The target was the HTH-type transcriptional regulator MurR from Lysinibacillus.

Target sequence: MNLLDRMRDQFHSFTEKEQVIASYIIQRTSIQNENITVLAKELNTSPATITRFCKKVGCKSFIEMKMELERGAAIHKSLNNQRT

Starting antibody Fv, numbered sequentially along each chain: VH: EVQLQESGPSLVKPSQTLSLTCSVTGDSVTNNPWSWIRKFPGNKLEYMGYITRSGKTYYHPSLKSRISITRDTSKNQHYLQLSSVTTEDTATYYCANVFRDYWGEGTLVTVSA VL: DIVLTQSPATLSVTPGDSVSLSCRASQSVDSELHWYQQKSHESPRLLIKYASTLQSGIPSRFSGSGSGTDFTLSINSVETEDFGMYFCQQDYRLPFTFGGGTKLEIK

The predicted pose of the binder on its target:
């Protein structure tokens, strides 16, 4: 189960702030080019809160979460190409 | 395919307000945070501030009393205003999204009496 | 403010040489350190993101390493197109800052 699926499965157990962060990530094609400080400003929260959310979903950091999301996207793209 | 182009005056007198426009093509101005960066004579780069996708701003503390970054979604543009300029504000001004490596060509603004 | 100190200020080399450019941060930026190239009359161009991730379209002779406070940009076998300015940039903590640059020039 990839990271996005874990976020969707846990969504209703997240706090209101965690749901804002999760919703942003789920609705984006990629967050590879997001900066944690700019994202915190966008979401009216702090970098520390985003880091805690990353750890809650099993990542050590925001950078690691970006890498895991990008890896999952690459795997999904590869599987779709094989079916076509 | 995203393109950024700065426009505005190349010469501004001290005490006036510097106003620059960044025109965005190939994407909506609301799809990315946008920054203004300037390069002084002698190759020093300064990150001036940004506007987020929802319109929230950050300004470098040394500029906070003089800077405004805004946007117009209908024109697909974002703007820099820097008030009370001095000769120390002479620089090449870039609009950019450094996180996606989108940079305008830059525009030299000289502040001189 | 996090100060990024680049050294040397100028590096004179012959094409074919291999070189290393240093960027040292005044406090940890973890891996939020990026490298740009800027040639005369051009906008900056991103070479390396997150200390070591080579960007699409950048030749493989470029590489980056480091974390925390000490970072290195390496160019294996410099080509004539590589001459210009190189800047490091951190986006770990506001205000975001750039290093003072290293000029890579022909000997």
């Amino acid at each position: 189960m990839n990271l996005l699926d874990r976020m969707r499965d846990q969504f209703h157990s997240f706090t209101e702030k965690e749901q804002v962060i999760a919703s942003y990530i789920i609705q984006r094609t990629s967050i590879q080019n997001e900066n944690i400080t700019v994202l915190a400003k966008e979401l009216n929260t702090s970098p520390a809160t985003i880091t805690r959310f990353c750890k809650k979903v099993g990542c050590k950091s925001f950078i690691e979460m970006k890498m895991e999301l990008e890896r999952g996207a690459a795997i999904h793209k590869s599987l779709n190409n094989q079916r076509t | 395919e995203v393109q950024l182009q700065e426009s505005g005056p190349s010469l501004v007198k001290p005490s006036q307000t510097l106003s620059l426009t960044c025109s965005v093509t190939g994407d909506s101005v609301t799809n990315n945070p946008w920054s203004w960066i300037r390069k002084f004579p002698g190759n020093k780069l300064e990150y001036m501030g940004y506007i987020t996708r929802s319109g929230k701003t950050y300004y470098h503390p040394s500029l906070k009393s003089r800077i405004s970054i805004t946007r117009d979604t209908s024109k697909n543009q974002h703007y820099l205003q820097l008030s009370s300029v001095t000769t120390e504000d002479t620089a090449t001004y870039y609009c950019a999204n450094v996180f996606r490596d989108y940079w305008g060509e830059g525009t030299l603004v000289t502040v001189s009496a | 403010d996090i100060v990024l100190t680049q050294s040397p200020a100028t590096l004179s080399v012959t094409p074919g040489d291999s070189v290393s450019l240093s960027c040292r941060a005044s406090q940890s930026v973890d891996s939020e350190l990026h490298w740009y190239q800027q040639k005369s009359h051009e906008s900056p161009r991103l070479l390396i993101k997150y200390a070591s991730t080579l960007q699409s379209g950048i030749p493989s002779r470029f590489s980056g390493s480091g974390s925390g406070t000490d970072f290195t940009l390496s160019i294996n076998s410099v080509e004539t197109e590589d001459f210009g300015m190189y800047f490091c940039q951190q986006d770990y903590r506001l205000p975001f800052t750039f290093g003072g640059g290293t000029k890579l020039e022909i000997k």

All structures and binding effects described here came from computation rather than experiment.

Round 1 combined heavy-chain N32F with light-chain E32Y and F96M, and gave a large predicted loss. In the starting design, which served as the first template, light-chain Glu32 in CDR-L1 lay against the target's Ile63, and Phe96 in CDR-L3 covered Thr37 and Val38. Heavy-chain Asn32 in CDR-H1 had no lasting contact. The variant could not be placed reliably on the target, so its contacts offered no explanation.

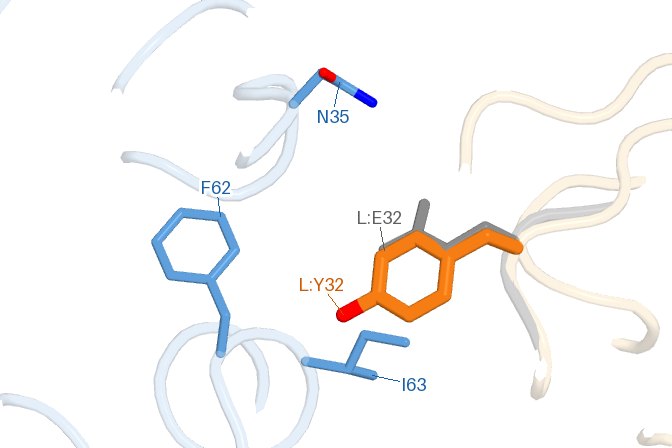
Light-chain E32Y laid onto the earlier pose near target Asn35, Phe62 and Ile63, with the old side chain gray, the new one orange and target residues blue. Dashes in these pictures mark polar contacts in a single prediction; the text goes by what most predictions agree on, which may be fewer bonds.

Round 2 tried heavy-chain R53E and T57V with light-chain Y92F, also a large predicted loss. Arg53 in CDR-H2 had hydrogen-bonded to the target's Tyr24 and, through its backbone, to Glu42, while sitting near the like-charged Arg28. Thr57 had bonded to target Lys41 through its backbone, and Tyr92 only grazed Thr37. Reversing the charge beside Arg28 might seem attractive, but the target's acidic Glu42 was also close. No dependable pose emerged, and the template stayed.

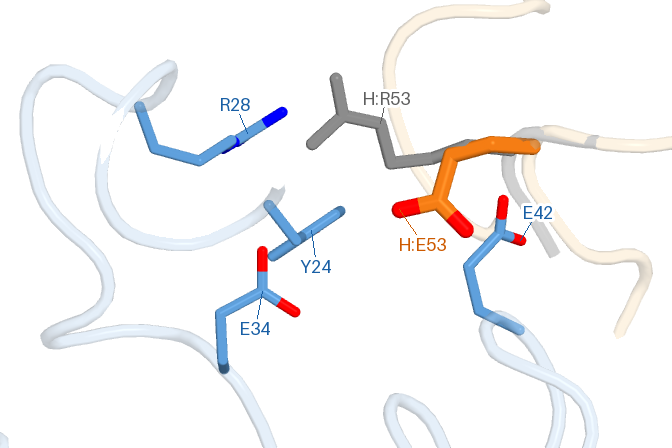
Heavy-chain R53E laid onto the earlier pose, with target Tyr24, Arg28, Glu34 and Glu42.

In round 3, heavy-chain Y58W with light-chain E32Y and L94D produced a predicted gain. Where Glu32 had touched only the target's Ile63, Tyr32 lay against Ile36 as well, and an aromatic ring plausibly suited these hydrophobic side chains better than a carboxylate. Asp94 in CDR-L3 kept little of leucine's contact with target Thr37, and heavy-chain position 58 had no steady contact before or after. Light-chain Tyr92 gained a backbone hydrogen bond to Thr37, while framework Lys49 lost its bond to Asn33. All three swaps entered the template, with none tested alone.

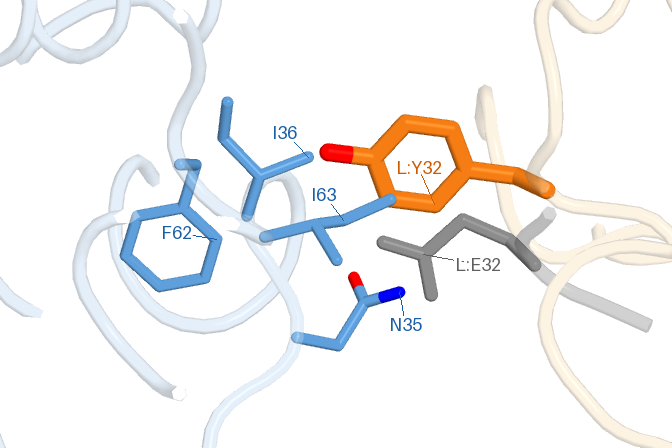
Light-chain E32Y with target Asn35, Ile36, Phe62 and Ile63.

Heavy-chain R53E and V98S, together with light-chain Y50F, brought a large predicted loss in round 4. Arg53 now formed a salt bridge with the target's Glu34, which a glutamate could only repel. Light-chain Tyr50 in CDR-L2 rested on Ile63 and hydrogen-bonded to Lys66, a bond phenylalanine cannot make. Val98 in CDR-H3 had only brushed Val38. Either lost polar contact may have mattered, but the variant's placement was too uncertain to tell.

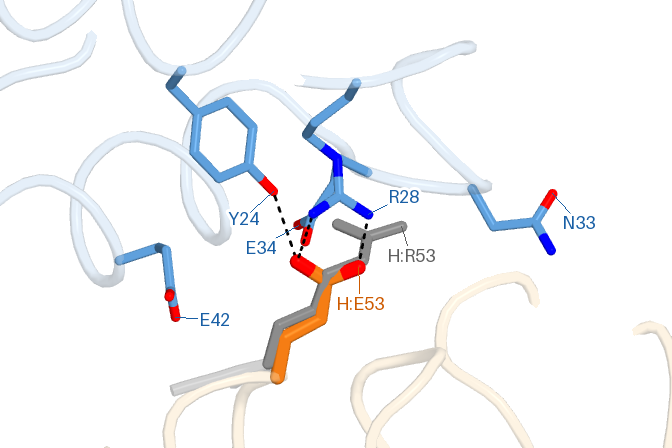
Heavy-chain R53E with target Tyr24, Arg28, Asn33, Glu34 and Glu42.

Round 5 made the heavy-chain swaps S54N, V98F and F99I, and the predicted loss was large. Ser54 in CDR-H2 had gripped the target's Glu42 through both backbone and hydroxyl, a geometry that a longer amide might not reproduce. In CDR-H3, Phe99 had lain against Glu34 and Asn35, and the swaps moved the aromatic bulk to the barely engaged position 98. No credible complex was obtained, and the swaps were dropped.

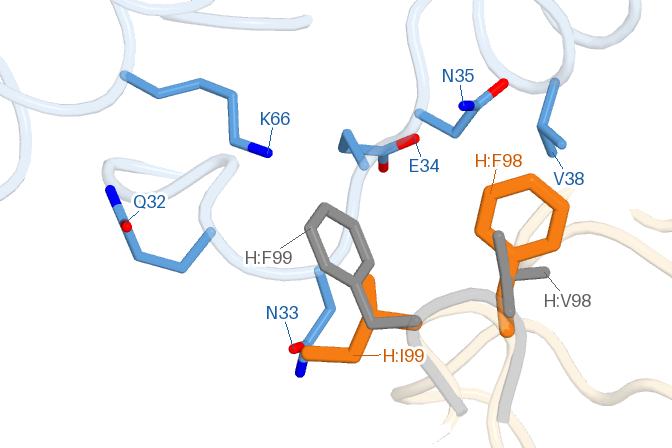
Heavy-chain F99I and V98F laid onto the earlier pose, with target Gln32, Asn33, Glu34, Asn35, Val38 and Lys66.

Round 6 joined heavy-chain R53K and S54I to light-chain R93D, for another large predicted loss. Lysine kept the charge of Arg53 but lacked the broad guanidinium group that had reached the target's Tyr24 and Glu34. Isoleucine removed the hydroxyl that bonded to Glu42, and Arg93 in CDR-L3 had leaned on target Pro47. With no settled pose, these remained only possible causes.

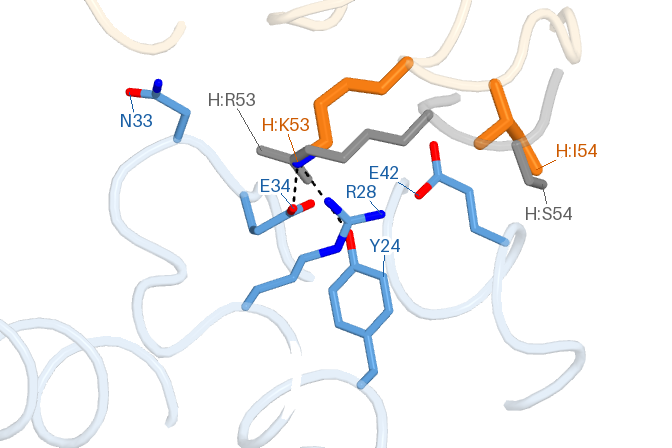
Heavy-chain R53K and S54I with target Tyr24, Arg28, Asn33, Glu34 and Glu42.

Round 7 paired heavy-chain F99E with light-chain D91Q and yielded a predicted gain. Glu99 kept phenylalanine's contacts with the target's Glu34 and Asn35, added Asn33, and formed a salt bridge with Lys66. A charged side chain probably fitted this polar patch better than a phenyl ring. In CDR-L3, Gln91 retained the packing and backbone hydrogen bond to Asn35 but lost aspartate's side-chain bond. The salt bridge was the most evident explanation, though it was not isolated, and both swaps joined the template.

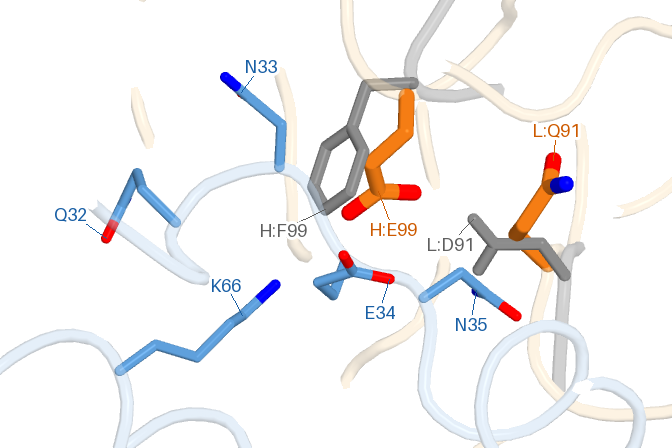
Heavy-chain F99E and light-chain D91Q with target Gln32, Asn33, Glu34, Asn35 and Lys66.

Heavy-chain Y50F and light-chain Y92Q led to a predicted loss in round 8. Phe50 in CDR-H2 sat against the target's Val38 and Lys41 just as tyrosine had. Gln92, however, lost the backbone hydrogen bond to Thr37 and hardly reached that residue. Heavy-chain Glu99 also lost its Lys66 salt bridge and its Glu34 contact, and light-chain Arg93 left Pro47. These scattered changes suggested that the antibody had shifted slightly, and the template was kept.

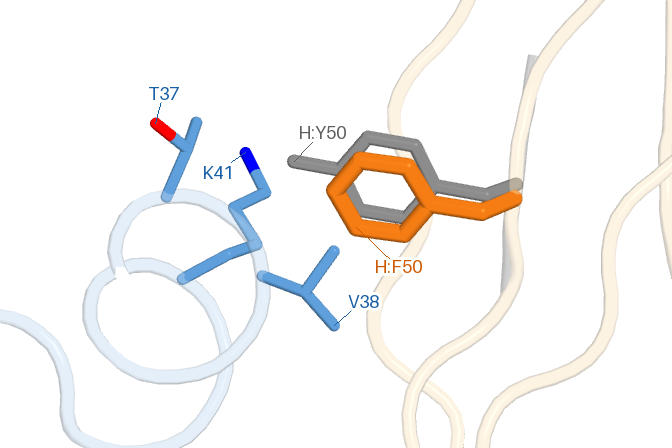
Heavy-chain Y50F with target Thr37, Val38 and Lys41.

For round 9, heavy-chain S54V with light-chain Y32W and Y50F, the result was a large predicted loss. Valine had no hydroxyl to offer the target's Glu42, and phenylalanine had none for Lys66. Tryptophan put a larger ring where Tyr32 already fitted against Ile36 and Ile63. The model found no convincing arrangement, leaving lost hydrogen bonds and crowding as untested explanations.

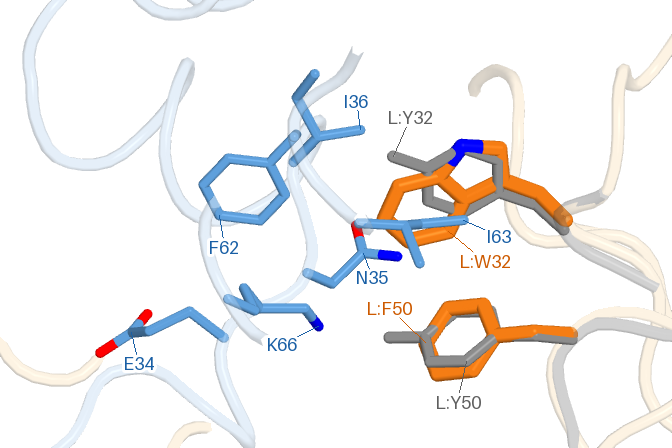
Light-chain Y32W and Y50F laid onto the earlier pose, with target Glu34, Asn35, Ile36, Phe62, Ile63 and Lys66.

Round 10 introduced heavy-chain Y50W and light-chain S31T and Y32W, again with a large predicted loss. Each swap added bulk: at Tyr50 over the target's Val38 and Lys41, at Ser31 on the fringe of Ile63, and at Tyr32 over Ile36 and Ile63. The ring sites may have had little spare room, although there was no trustworthy pose to confirm it.

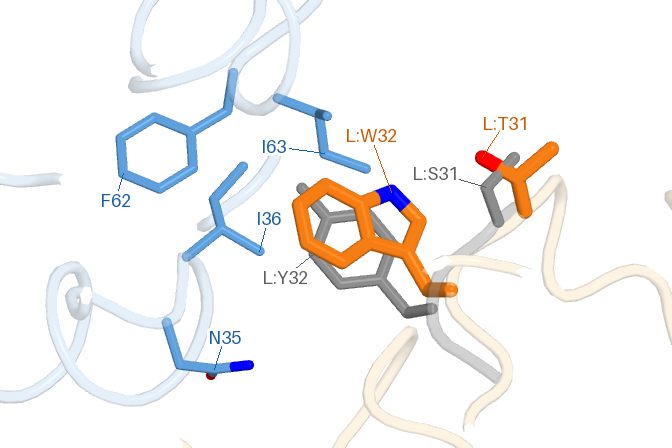
Light-chain Y32W and S31T laid onto the earlier pose, with target Asn35, Ile36, Phe62 and Ile63.

In round 11, heavy-chain S54H and E99S with light-chain D94N caused a large predicted loss. Serine at 99 lacked the charge and length behind the salt bridge to the target's Lys66. Histidine replaced the compact serine bonded to Glu42, and asparagine neutralized Asp94, which by then rested on Thr37. The binding mode was unresolved, so the swaps' shares could not be separated.

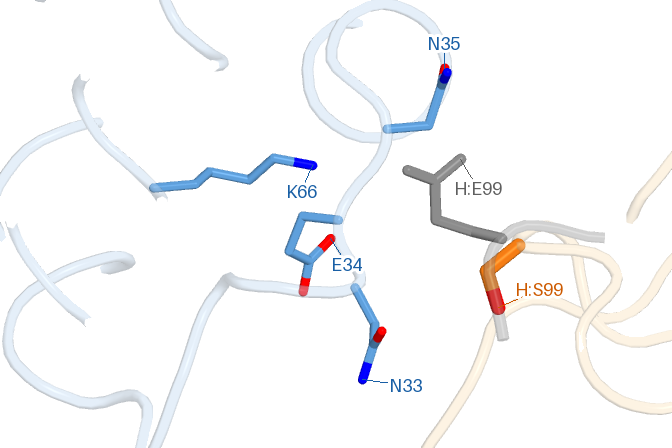
Heavy-chain E99S laid onto the earlier pose, with target Asn33, Glu34, Asn35 and Lys66.

Round 12 took heavy-chain T52S and R53G with light-chain Y32F and ended in a large predicted loss. Ser52 in CDR-H2 kept threonine's hydrogen bond to the target's Glu42 but no longer packed against Lys41 and Glu42. Gly53 kept none of arginine's contacts with Tyr24, Arg28 and Glu42, and heavy-chain Tyr50 and Thr57 both let go of Lys41. Phe32 still covered Ile36 and Ile63, which pointed to the loosened CDR-H2 as the likelier cause. A new salt bridge from light-chain Asp94 to Lys41, and contacts from heavy-chain Asn32 and Arg100 to Asn33, did not compensate.

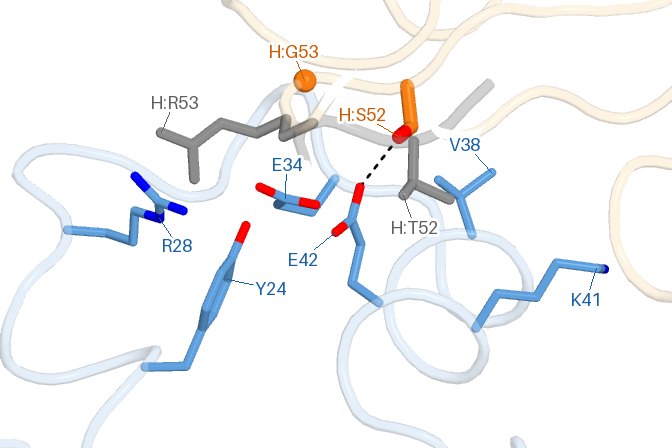
Heavy-chain R53G and T52S with target Tyr24, Arg28, Glu34, Val38, Lys41 and Glu42.

Round 13 combined heavy-chain N32F with light-chain Y92L and F96M, for a predicted gain. Unlike asparagine, heavy-chain Phe32 packed against the target's Asn33. Neighboring Pro33 gained contacts with Asn33 and Glu34, and heavy-chain Asn97 bonded to the Asn33 backbone. Leu92 preserved the backbone bond to Thr37, while Met96 kept Thr37 but gave up Val38. Heavy-chain Arg53 lost its bond to Tyr24, light-chain Gln91 its backbone bond to Asn35, and light-chain Arg93 its contact with Pro47.

The closer fit around Asn33 seemingly outweighed these losses, and the variant became the template. N32F and F96M had both been part of the predicted loss in round 1, so their value apparently depended on the residues around them.

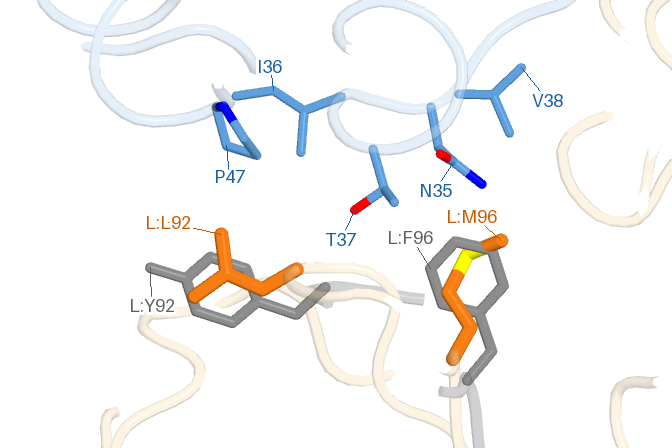
Light-chain F96M and Y92L with target Asn35, Ile36, Thr37, Val38 and Pro47.

The heavy-chain swaps Y50L, S54Y and E99H gave a large predicted loss in round 14. Leucine removed the ring lying on the target's Val38 and Lys41, tyrosine put a bulky group at the Glu42 site, and histidine could not replace the negative charge facing Lys66. Any of these might have contributed, as the variant had no well-defined position on the target.

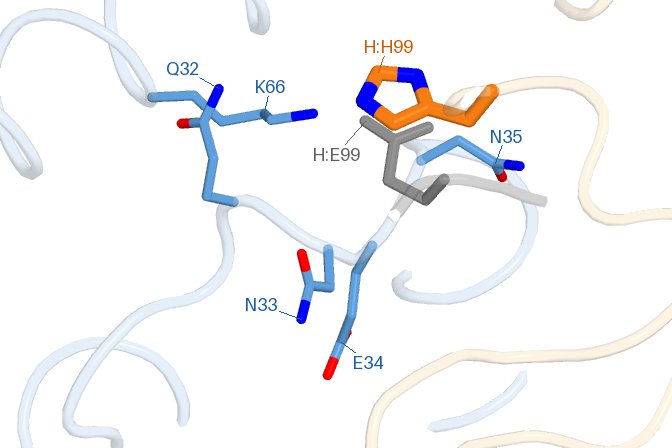
Heavy-chain E99H with target Gln32, Asn33, Glu34, Asn35 and Lys66.

Round 15 tested heavy-chain Y50F and V98Y with light-chain R93L, and a large predicted loss followed. Val98 had only skimmed the target's Asn35, and Arg93 its Thr37, while phenylalanine at 50 had preserved the Val38 and Lys41 contacts in round 8. The old contacts therefore explained little, and no reliable new ones were available. Tyrosine at 98 may have crowded CDR-H3.

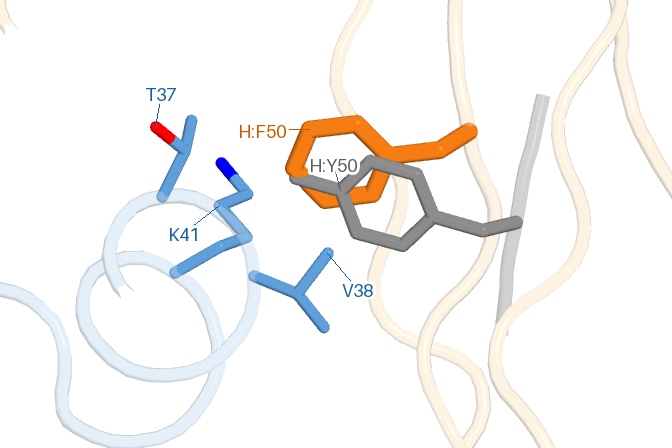
Heavy-chain Y50F with target Thr37, Val38 and Lys41.

In round 16, heavy-chain R53D and S54H resulted in a large predicted loss. Asp53 turned arginine's like-charge contact with the target's Arg28 into a salt bridge and hydrogen-bonded to Tyr24, but it also sat near the acidic Glu34 and Glu42. His54 packed against Tyr24 and Glu42 and kept a side-chain bond to Glu42. Both positions lost their backbone bonds to Glu42, and that loss, along with the new repulsion, probably outweighed the salt bridge.

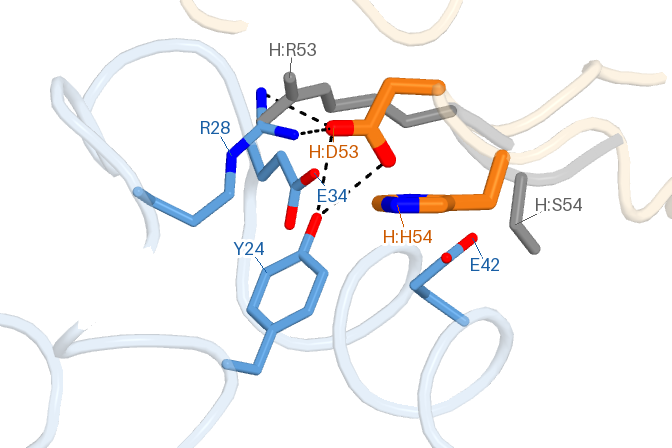
Heavy-chain R53D and S54H with target Tyr24, Arg28, Glu34 and Glu42.

Round 17 paired heavy-chain R53F and N97L, with a predicted loss. Phe53 lay against the target's Tyr24, Arg28 and Glu42 without charge repulsion, but lacked arginine's Glu34 contact and backbone bond to Glu42. Leu97 in CDR-H3 could not repeat asparagine's bond to the Asn33 backbone and made no lasting contact. Heavy-chain Asn31, Pro33 and Arg100 lost hold of Asn33 too, suggesting that this cluster of contacts was interdependent.

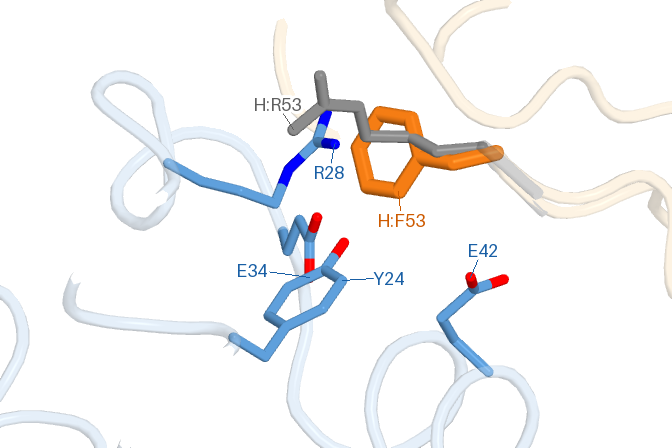
Heavy-chain R53F with target Tyr24, Arg28, Glu34 and Glu42.

The best design overall was the round 13 template, a large predicted gain over the start with a confidently modelled interface. It carried heavy-chain N32F, Y58W and F99E, and light-chain E32Y, D91Q, Y92L, L94D and F96M.

Final sequence: VH: EVQLQESGPSLVKPSQTLSLTCSVTGDSVTNFPWSWIRKFPGNKLEYMGYITRSGKTWYHPSLKSRISITRDTSKNQHYLQLSSVTTEDTATYYCANVERDYWGEGTLVTVSA VL: DIVLTQSPATLSVTPGDSVSLSCRASQSVDSYLHWYQQKSHESPRLLIKYASTLQSGIPSRFSGSGSGTDFTLSINSVETEDFGMYFCQQQLRDPMTFGGGTKLEIK

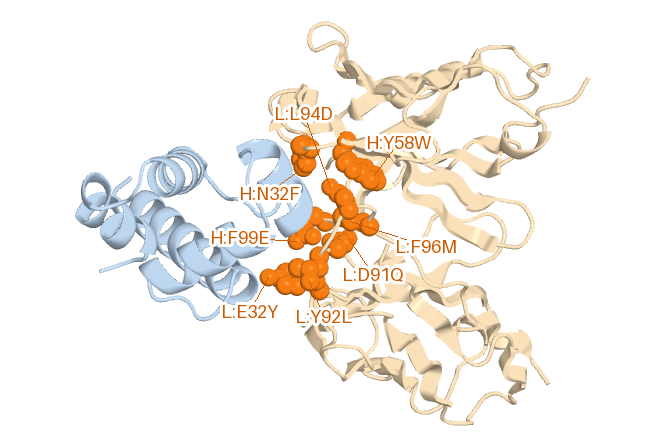
The whole final complex, with the target pale blue, the binder pale orange and side chains that differ from the start as orange spheres.

The predictions favored a binder that enclosed the target's Asn33 to Asn35 loop, using heavy-chain Phe32 and Pro33 for packing, Asn97 and Arg100 for hydrogen bonds, and an acidic Glu99 to reach Lys66. At target Lys41 and Glu42, they favored an intact CDR-H2, with a tyrosine at 50, hydroxyl-bearing Thr52 and Ser54, and Arg53 despite its proximity to Arg28. On the light chain, they favored tyrosines at 32 and 50 over the hydrophobic Ile36 and Ile63 patch, Gln91 against Asn35, and a CDR-L3 backbone bonded to Thr37.

Predicted losses accompanied every replacement of heavy-chain Tyr50, Arg53, Ser54, Val98 or Glu99, and tryptophan at light-chain position 32. Those swaps always came in combination, so the case for avoiding any single one remained an inference.